User: How can a small helical protein grip a site that mixes aromatic rings with charged and polar side chains? The target is a DUF4440 domain-containing protein from the Bacteroidota/Chlorobiota group.

Target sequence: MKVFYGSILSFLLTLSSVTYGQQANEEDVGSIDGIITALYDVISGPAGQRDWDRFSSLYKEGANMGTISKAEDGSLRYVSLTPDQYIDRNDEYFKENGFWEEEIGREVFQFGEMATVQTAYKIRSAEDGEVTRRGVNSVQLVYDQNRWWIINIIWNNEREDNSIPEWLLRDTL

Starting minibinder: ELSAEDLASIKRMEAALKAMEKSFEENGDIDEVQDSMQSALMNFQADDDTYKEVQSRFFSVLSAIKAKAKQ

Modelled complex:
């Protein structure tokens, strides 16, 4: 009985302390550049399973995600969701379809442990495909518990009547 | 039973599905269809049950379009 207790306890401690899938990678959350890079990287790739543990690790508990859409009648609507709802809505889609969101420009407005990042993106549905959508992520970050956290992100897709401003864009050539 | 808000959401979903199918029939651009679908789903506001139903319908349409594109 002693041998079984020792082995079981050792395995349980190992699983509990080492295998937490929601712990953040230092490279992802150690800097503003790190967390913005991870924001894009974690959802990008060919059809397949995304690393949702890495995704979740970027967001502080209670973080908000949202977007603005324009309906057929021209009305604008705000859509809000939690990070878990984002996962639920995209998991099956990403398993069956490719999706690449790449940064094309960034401005950082930092004051100590607080930052707002405007980061522009382009989207492709296929690895060698054409860019099909562009837009801007507005990201609010806090530095807490020795790391950066996303506490809010709102995005808006570029439209013909709402172009990404030149000052936000970087040379992509 | 569906609320007035849910019925309006379903009507918008049906219009989006028609536009996706028409876009594919007119130019055959599967990448634009996939982008339109992903965007429409992210922008769709509904309770969770209605959202899952709409998503399933979008996936069925996309699957049929992808099958046609392989021919």
């Amino acid at each position: 009985m002693k041998v079984f207790y020792g082995s079981i306890l050792s395995f349980l401690l190992t699983l509990s302390s080492v295998t937490y899938g929601q712990q953040a990678n230092e490279e992802d959350v150690g800097s503003i550049d790190g967390i913005i890079t991870a924001l894009y990287d974690v959802i990008s790739g060919p059809a397949g399973q995304r690393d949702w543990d890495r995704f979740s690790s970027l967001y502080k508990e209670g973080a908000n995600m949202g977007t603005i859409s324009k309906a057929e009648d021209g009305s604008l609507r705000y859509v809000s969701l939690t990070p878990d709802q984002y996962i639920d809505r995209n998991d099956e889609y990403f398993k069956e379809n490719g999706f690449w969101e790449e940064e094309i420009g960034r401005e950082v407005f930092q004051f100590g442990e607080m930052a707002t990042v405007q980061t522009a993106y382009k989207i492709r549905s296929a690895e060698d495909g054409e860019v099909t959508r562009r837009g801007v992520n507005s990201v609010q970050l806090v530095y807490d518990q020795n790391r950066w956290w996303i506490i809010n992100i709102i995005w808006n897709n570029e439209r013909e009547d709402n172009s990404i401003p030149e000052w936000l864009l970087r040379d992509t050539l | 039973e569906l609320s007035a808000e849910d019925l309006a959401s379903i009507k918008r979903m049906e219009a989006a599905l028609k536009a996706m199918e028409k876009s594919f029939e007119e130019n055959g651009d599967i990448d634009e269809v996939q982008d339109s679908m992903q965007s429409a789903l992210m922008n769709f506001q509904a309770d969770d049950d209605t959202y899952k139903e709409v998503q399933s319908r979008f996936f069925s349409v996309l699957s049929a379009i992808k099958a046609k594109a392989k021919q």

Model: It has to cover the rings while finding partners for any polar groups it buries. All structures and outcomes here are computed, not measured. Each step is compared with the parent, the best design so far.

User: The binder's Phe59, in helix 3, rests against the target's Glu92 and Tyr93. What does Phe59His do?

Model: It ranks about level, so the parent stays. Histidine keeps both contacts, suggesting that a smaller, polar ring suffices.

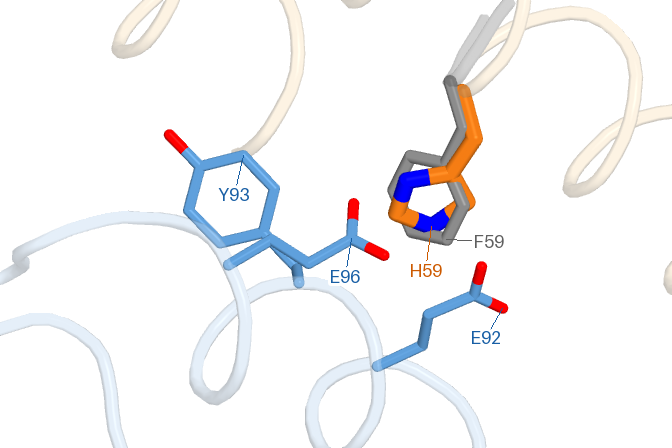
Phe59His beside target Glu92, Tyr93 and Glu96, with the old side chain gray, the new orange and the target's residues blue. These views use one predicted model apiece and draw its polar contacts as dashes; the description keeps to bonds found in a majority of the models.

User: And Gln38Glu, in helix 2? The glutamine hydrogen-bonds to the target's Asn90 and Arg133 and touches Tyr93 and Phe99.

Model: That is a poorer predicted binder, with no reliable placement. Burying a charge among aromatic rings may be costly.

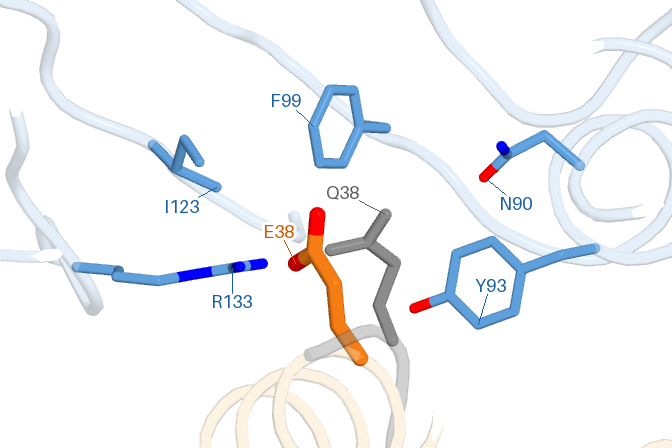
Gln38Glu, overlaid on the earlier design's pose, near target Asn90, Tyr93, Phe99 and Arg133.

User: What if Phe59Lys replaces the ring beside the target's Glu92 and Tyr93?

Model: The ranking hardly moves, and the parent stays. Lysine forms salt bridges with the target's Glu92 and Glu96, perhaps offsetting the lost Tyr93 contact.

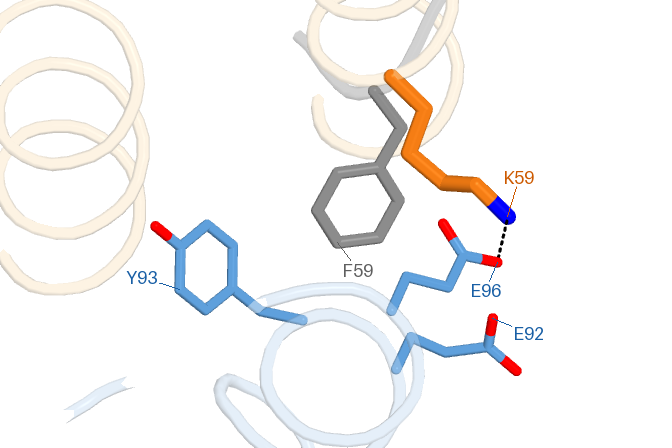
Phe59Lys with target Glu92, Tyr93 and Glu96.

User: How about Met37Pro with Gln45Glu? The methionine meets the target's Tyr93, and the glutamine, in a loop, meets its Val79.

Model: The pair ranks lower, and its pose is uncertain. Proline could disrupt helix 2, but neither change is tested alone.

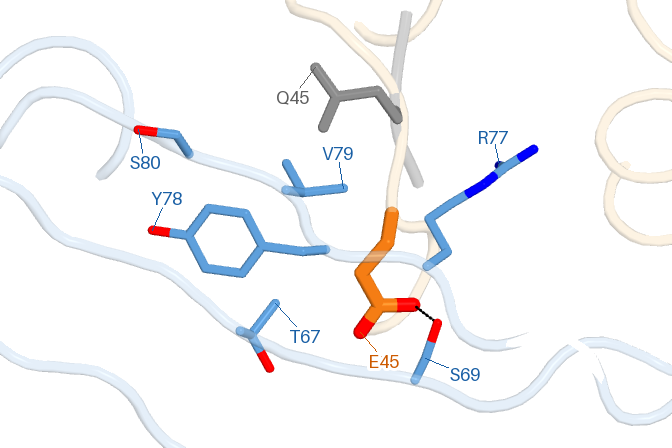
Gln45Glu near target Arg77, Tyr78 and Val79.

User: What about Gln38His, where glutamine bridges the target's Asn90 and Arg133?

Model: This is a far better predicted binder and becomes the parent. Histidine gives up the Arg133 bond, keeps the Asn90 bond, and packs against the target's Tyr93, Phe99 and now Phe94. A compact polar ring seems to suit this aromatic pocket.

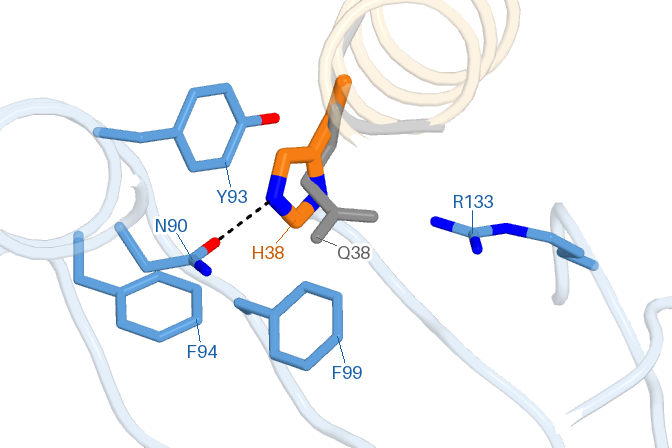
Gln38His among target Asn90, Tyr93, Phe94, Phe99 and Arg133.

User: The binder's Gln34 hydrogen-bonds to the target's Tyr93 and lies against Asn97. How does Gln34His fare?

Model: It ranks far worse, with no dependable binding arrangement. A rigid ring may not fit where the flexible amide does.

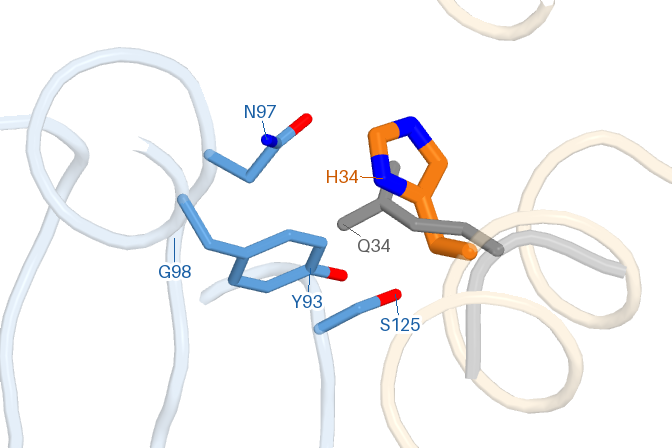
Gln34His near target Tyr93, Asn97, Gly98 and Ser125.

User: And His38Tyr, enlarging the ring that meets the target's Asn90, Tyr93, Phe94 and Phe99?

Model: It ranks below the parent. Tyrosine still bonds to Asn90 but loses Phe94, and the binder's Gln34 loses its contact with the target's Asn97. The larger ring probably sits less snugly.

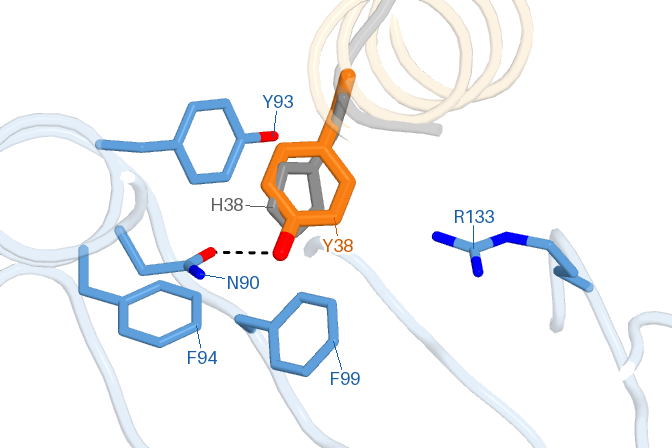
His38Tyr with target Asn90, Tyr93, Phe94 and Phe99.

User: What of Phe59Tyr with Lys66Leu? Phe59 touches the target's Glu92 and Tyr93, while Lys66 hydrogen-bonds to its Asn97 and Glu96 backbone.

Model: Together they make a much poorer predicted binder, without a trustworthy pose. Leucine's side chain cannot supply those bonds, though the tyrosine may also contribute.

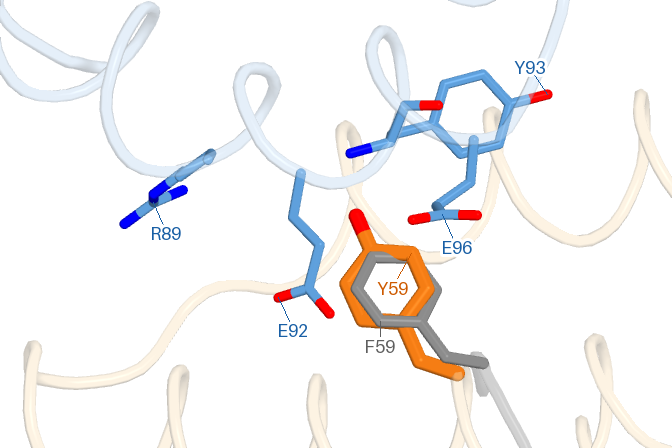
Phe59Tyr near target Arg89, Glu92, Tyr93 and Glu96.

User: The binder's Asp35 touches the target's Thr132 and forms a salt bridge with Arg133. What happens with Asp35Leu?

Model: The design ranks far lower. Leucine touches more of the target, including Phe99 and Ile123, and the binder's Glu32 picks up a salt bridge to Arg133. Apparently neither replaces an acid at position 35.

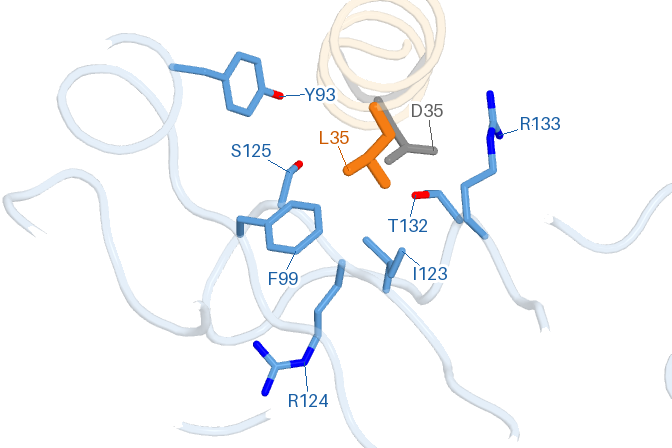
Asp35Leu with target Phe99, Ile123, Thr132 and Arg133.

User: And Gln55Trp, in helix 3? The glutamine hydrogen-bonds to the backbone of the target's Arg89.

Model: It ranks worse. Tryptophan bonds to the target's Glu92 and lies against Tyr93, but the backbone bond goes, and the binder's His38 loses the target's Phe94. The bulk may shift the fit.

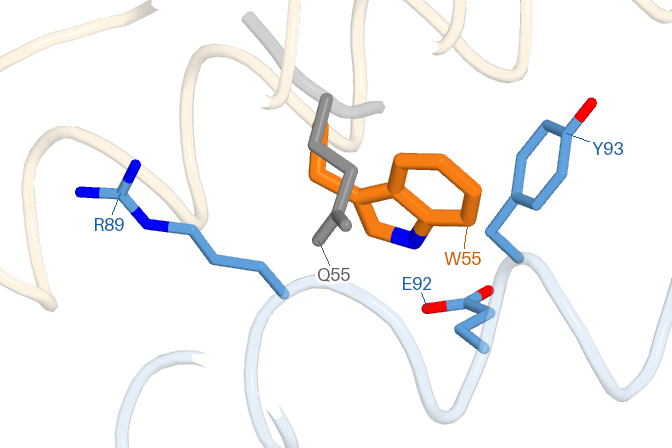
Gln55Trp beside target Arg89, Glu92 and Tyr93.

User: How do Lys52Phe and Lys66Glu do together? Lys52 has no lasting target contact, whereas Lys66 bonds to the target's Glu96 and Asn97.

Model: They give a poorer predicted binder. Phenylalanine reaches the target's Asp88 and Arg89, while glutamate only grazes Asn97. Losing Lys66's bonds and putting an acid near Glu96 could explain it, but the two effects cannot be separated.

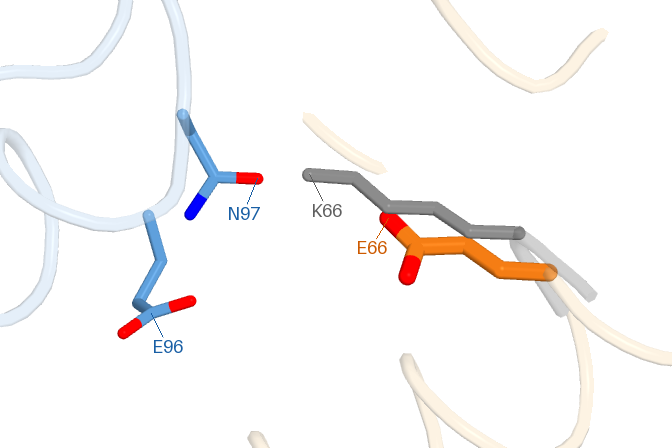
Lys66Glu near target Glu96 and Asn97.

User: The binder's Ala16, in helix 1, makes no consistent contact with the target. What about Ala16Val?

Model: It ranks higher and is carried forward. Valine makes no consistent contact either, so the interface does not explain the gain. Packing within the binder might.

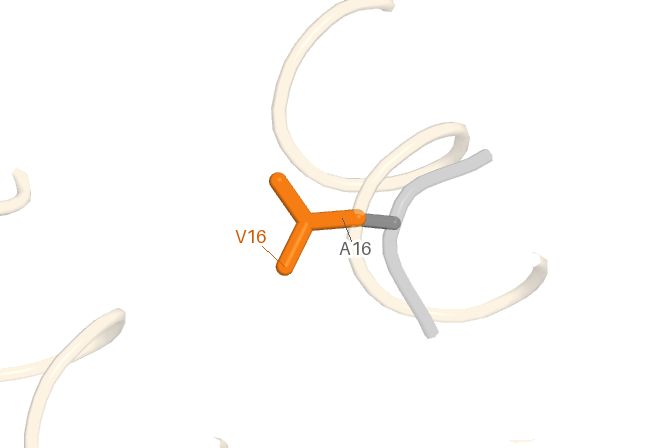
Ala16Val, with no target residue close enough to draw.

User: And Ala46Val, in the loop, where alanine just brushes the target's Arg89?

Model: That ranks much worse. Valine also only brushes Arg89, so the contacts offer no explanation. The loop may not accommodate a branched side chain.

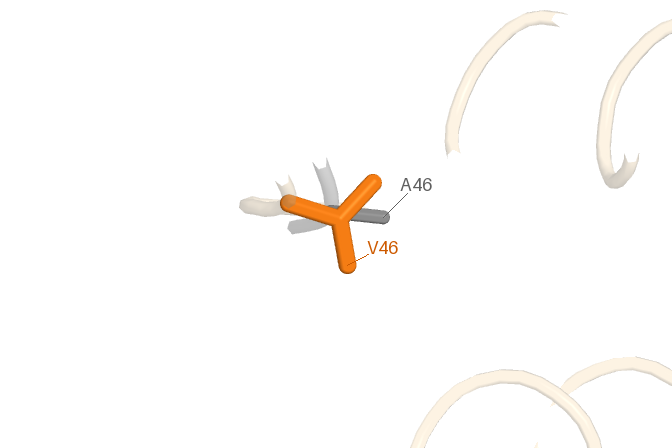
Ala46Val, with no target residue near enough to show.

User: The binder's Leu62 only skims the target's Asn97. What does Leu62Ser do?

Model: The result is a far poorer predicted binder. Serine has no stable target contact, and the binder's Gln34 and Ser39 lose contacts with the target's Tyr93 and Asn157, respectively. Leucine may brace helix 3 against helix 2.

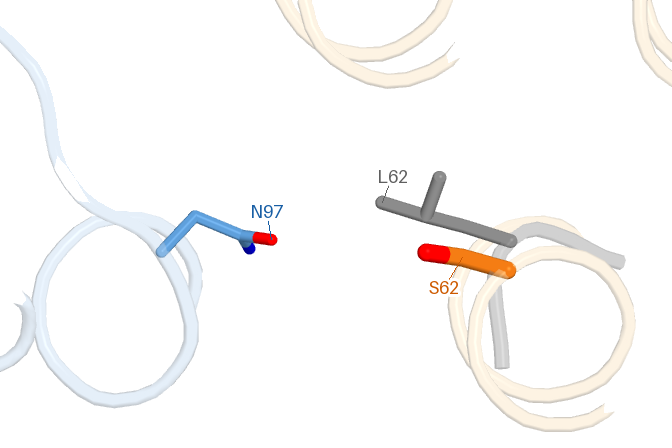
Leu62Ser near target Asn97.

User: What about Glu32Gln with Ser39Asn, both in helix 2? The glutamate grazes the target's Thr132, and the serine hydrogen-bonds to its Asn157.

Model: The pair ranks better and becomes the parent. Gln32 still only grazes Thr132, while Asn39 keeps the Asn157 bond and adds a hydrogen bond and packing with the target's Arg133. That extra reach is a plausible cause, though neither change is isolated.

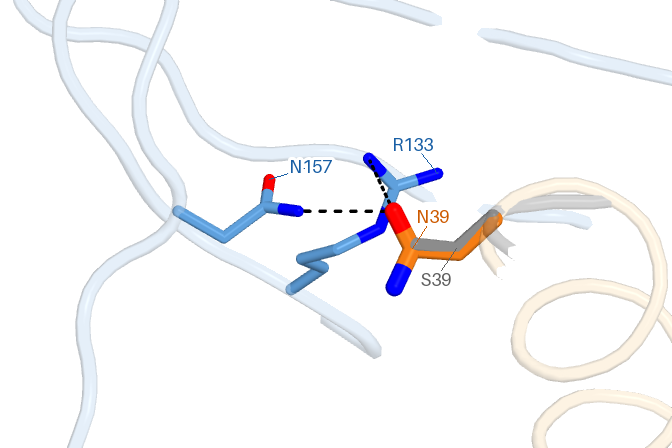
Ser39Asn with target Arg133 and Asn157.

User: Which design is best overall?

Model: The one carrying Ala16Val, Glu32Gln, Gln38His and Ser39Asn. It ranks far higher than the start, and its interface is predicted with confidence.

Final sequence: ELSAEDLASIKRMEAVLKAMEKSFEENGDIDQVQDSMHNALMNFQADDDTYKEVQSRFFSVLSAIKAKAKQ

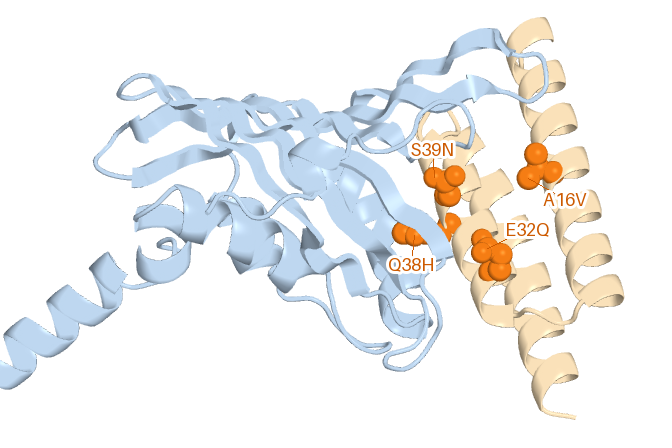
The final complex, with the target pale blue, the binder pale orange and the changed side chains as orange spheres.

User: So what does this target want from a binder?

Model: The predictions favor a helix 2 with a compact polar ring, His38, against the target's Asn90, Tyr93, Phe94 and Phe99. Around it they favor a flexible amide at 34, an acid at 35 for the target's Arg133, and probably asparagine at 39 to link Arg133 and Asn157. The binder's Met42 covers the target's Tyr86 and Trp155, though it is never varied.

In helix 3, they favor Gln55 and, less certainly, Lys66 as hydrogen-bond donors to the target's backbone, while position 59 accepts phenylalanine, histidine or lysine. At positions with little or no target contact, they prefer Val16, Ala46 and Leu62.

They disfavor an acid or tyrosine at 38, histidine at 34, leucine at 35 and tryptophan at 55. Extra hydrophobic contact appears to be a poor trade for a well-placed polar bond.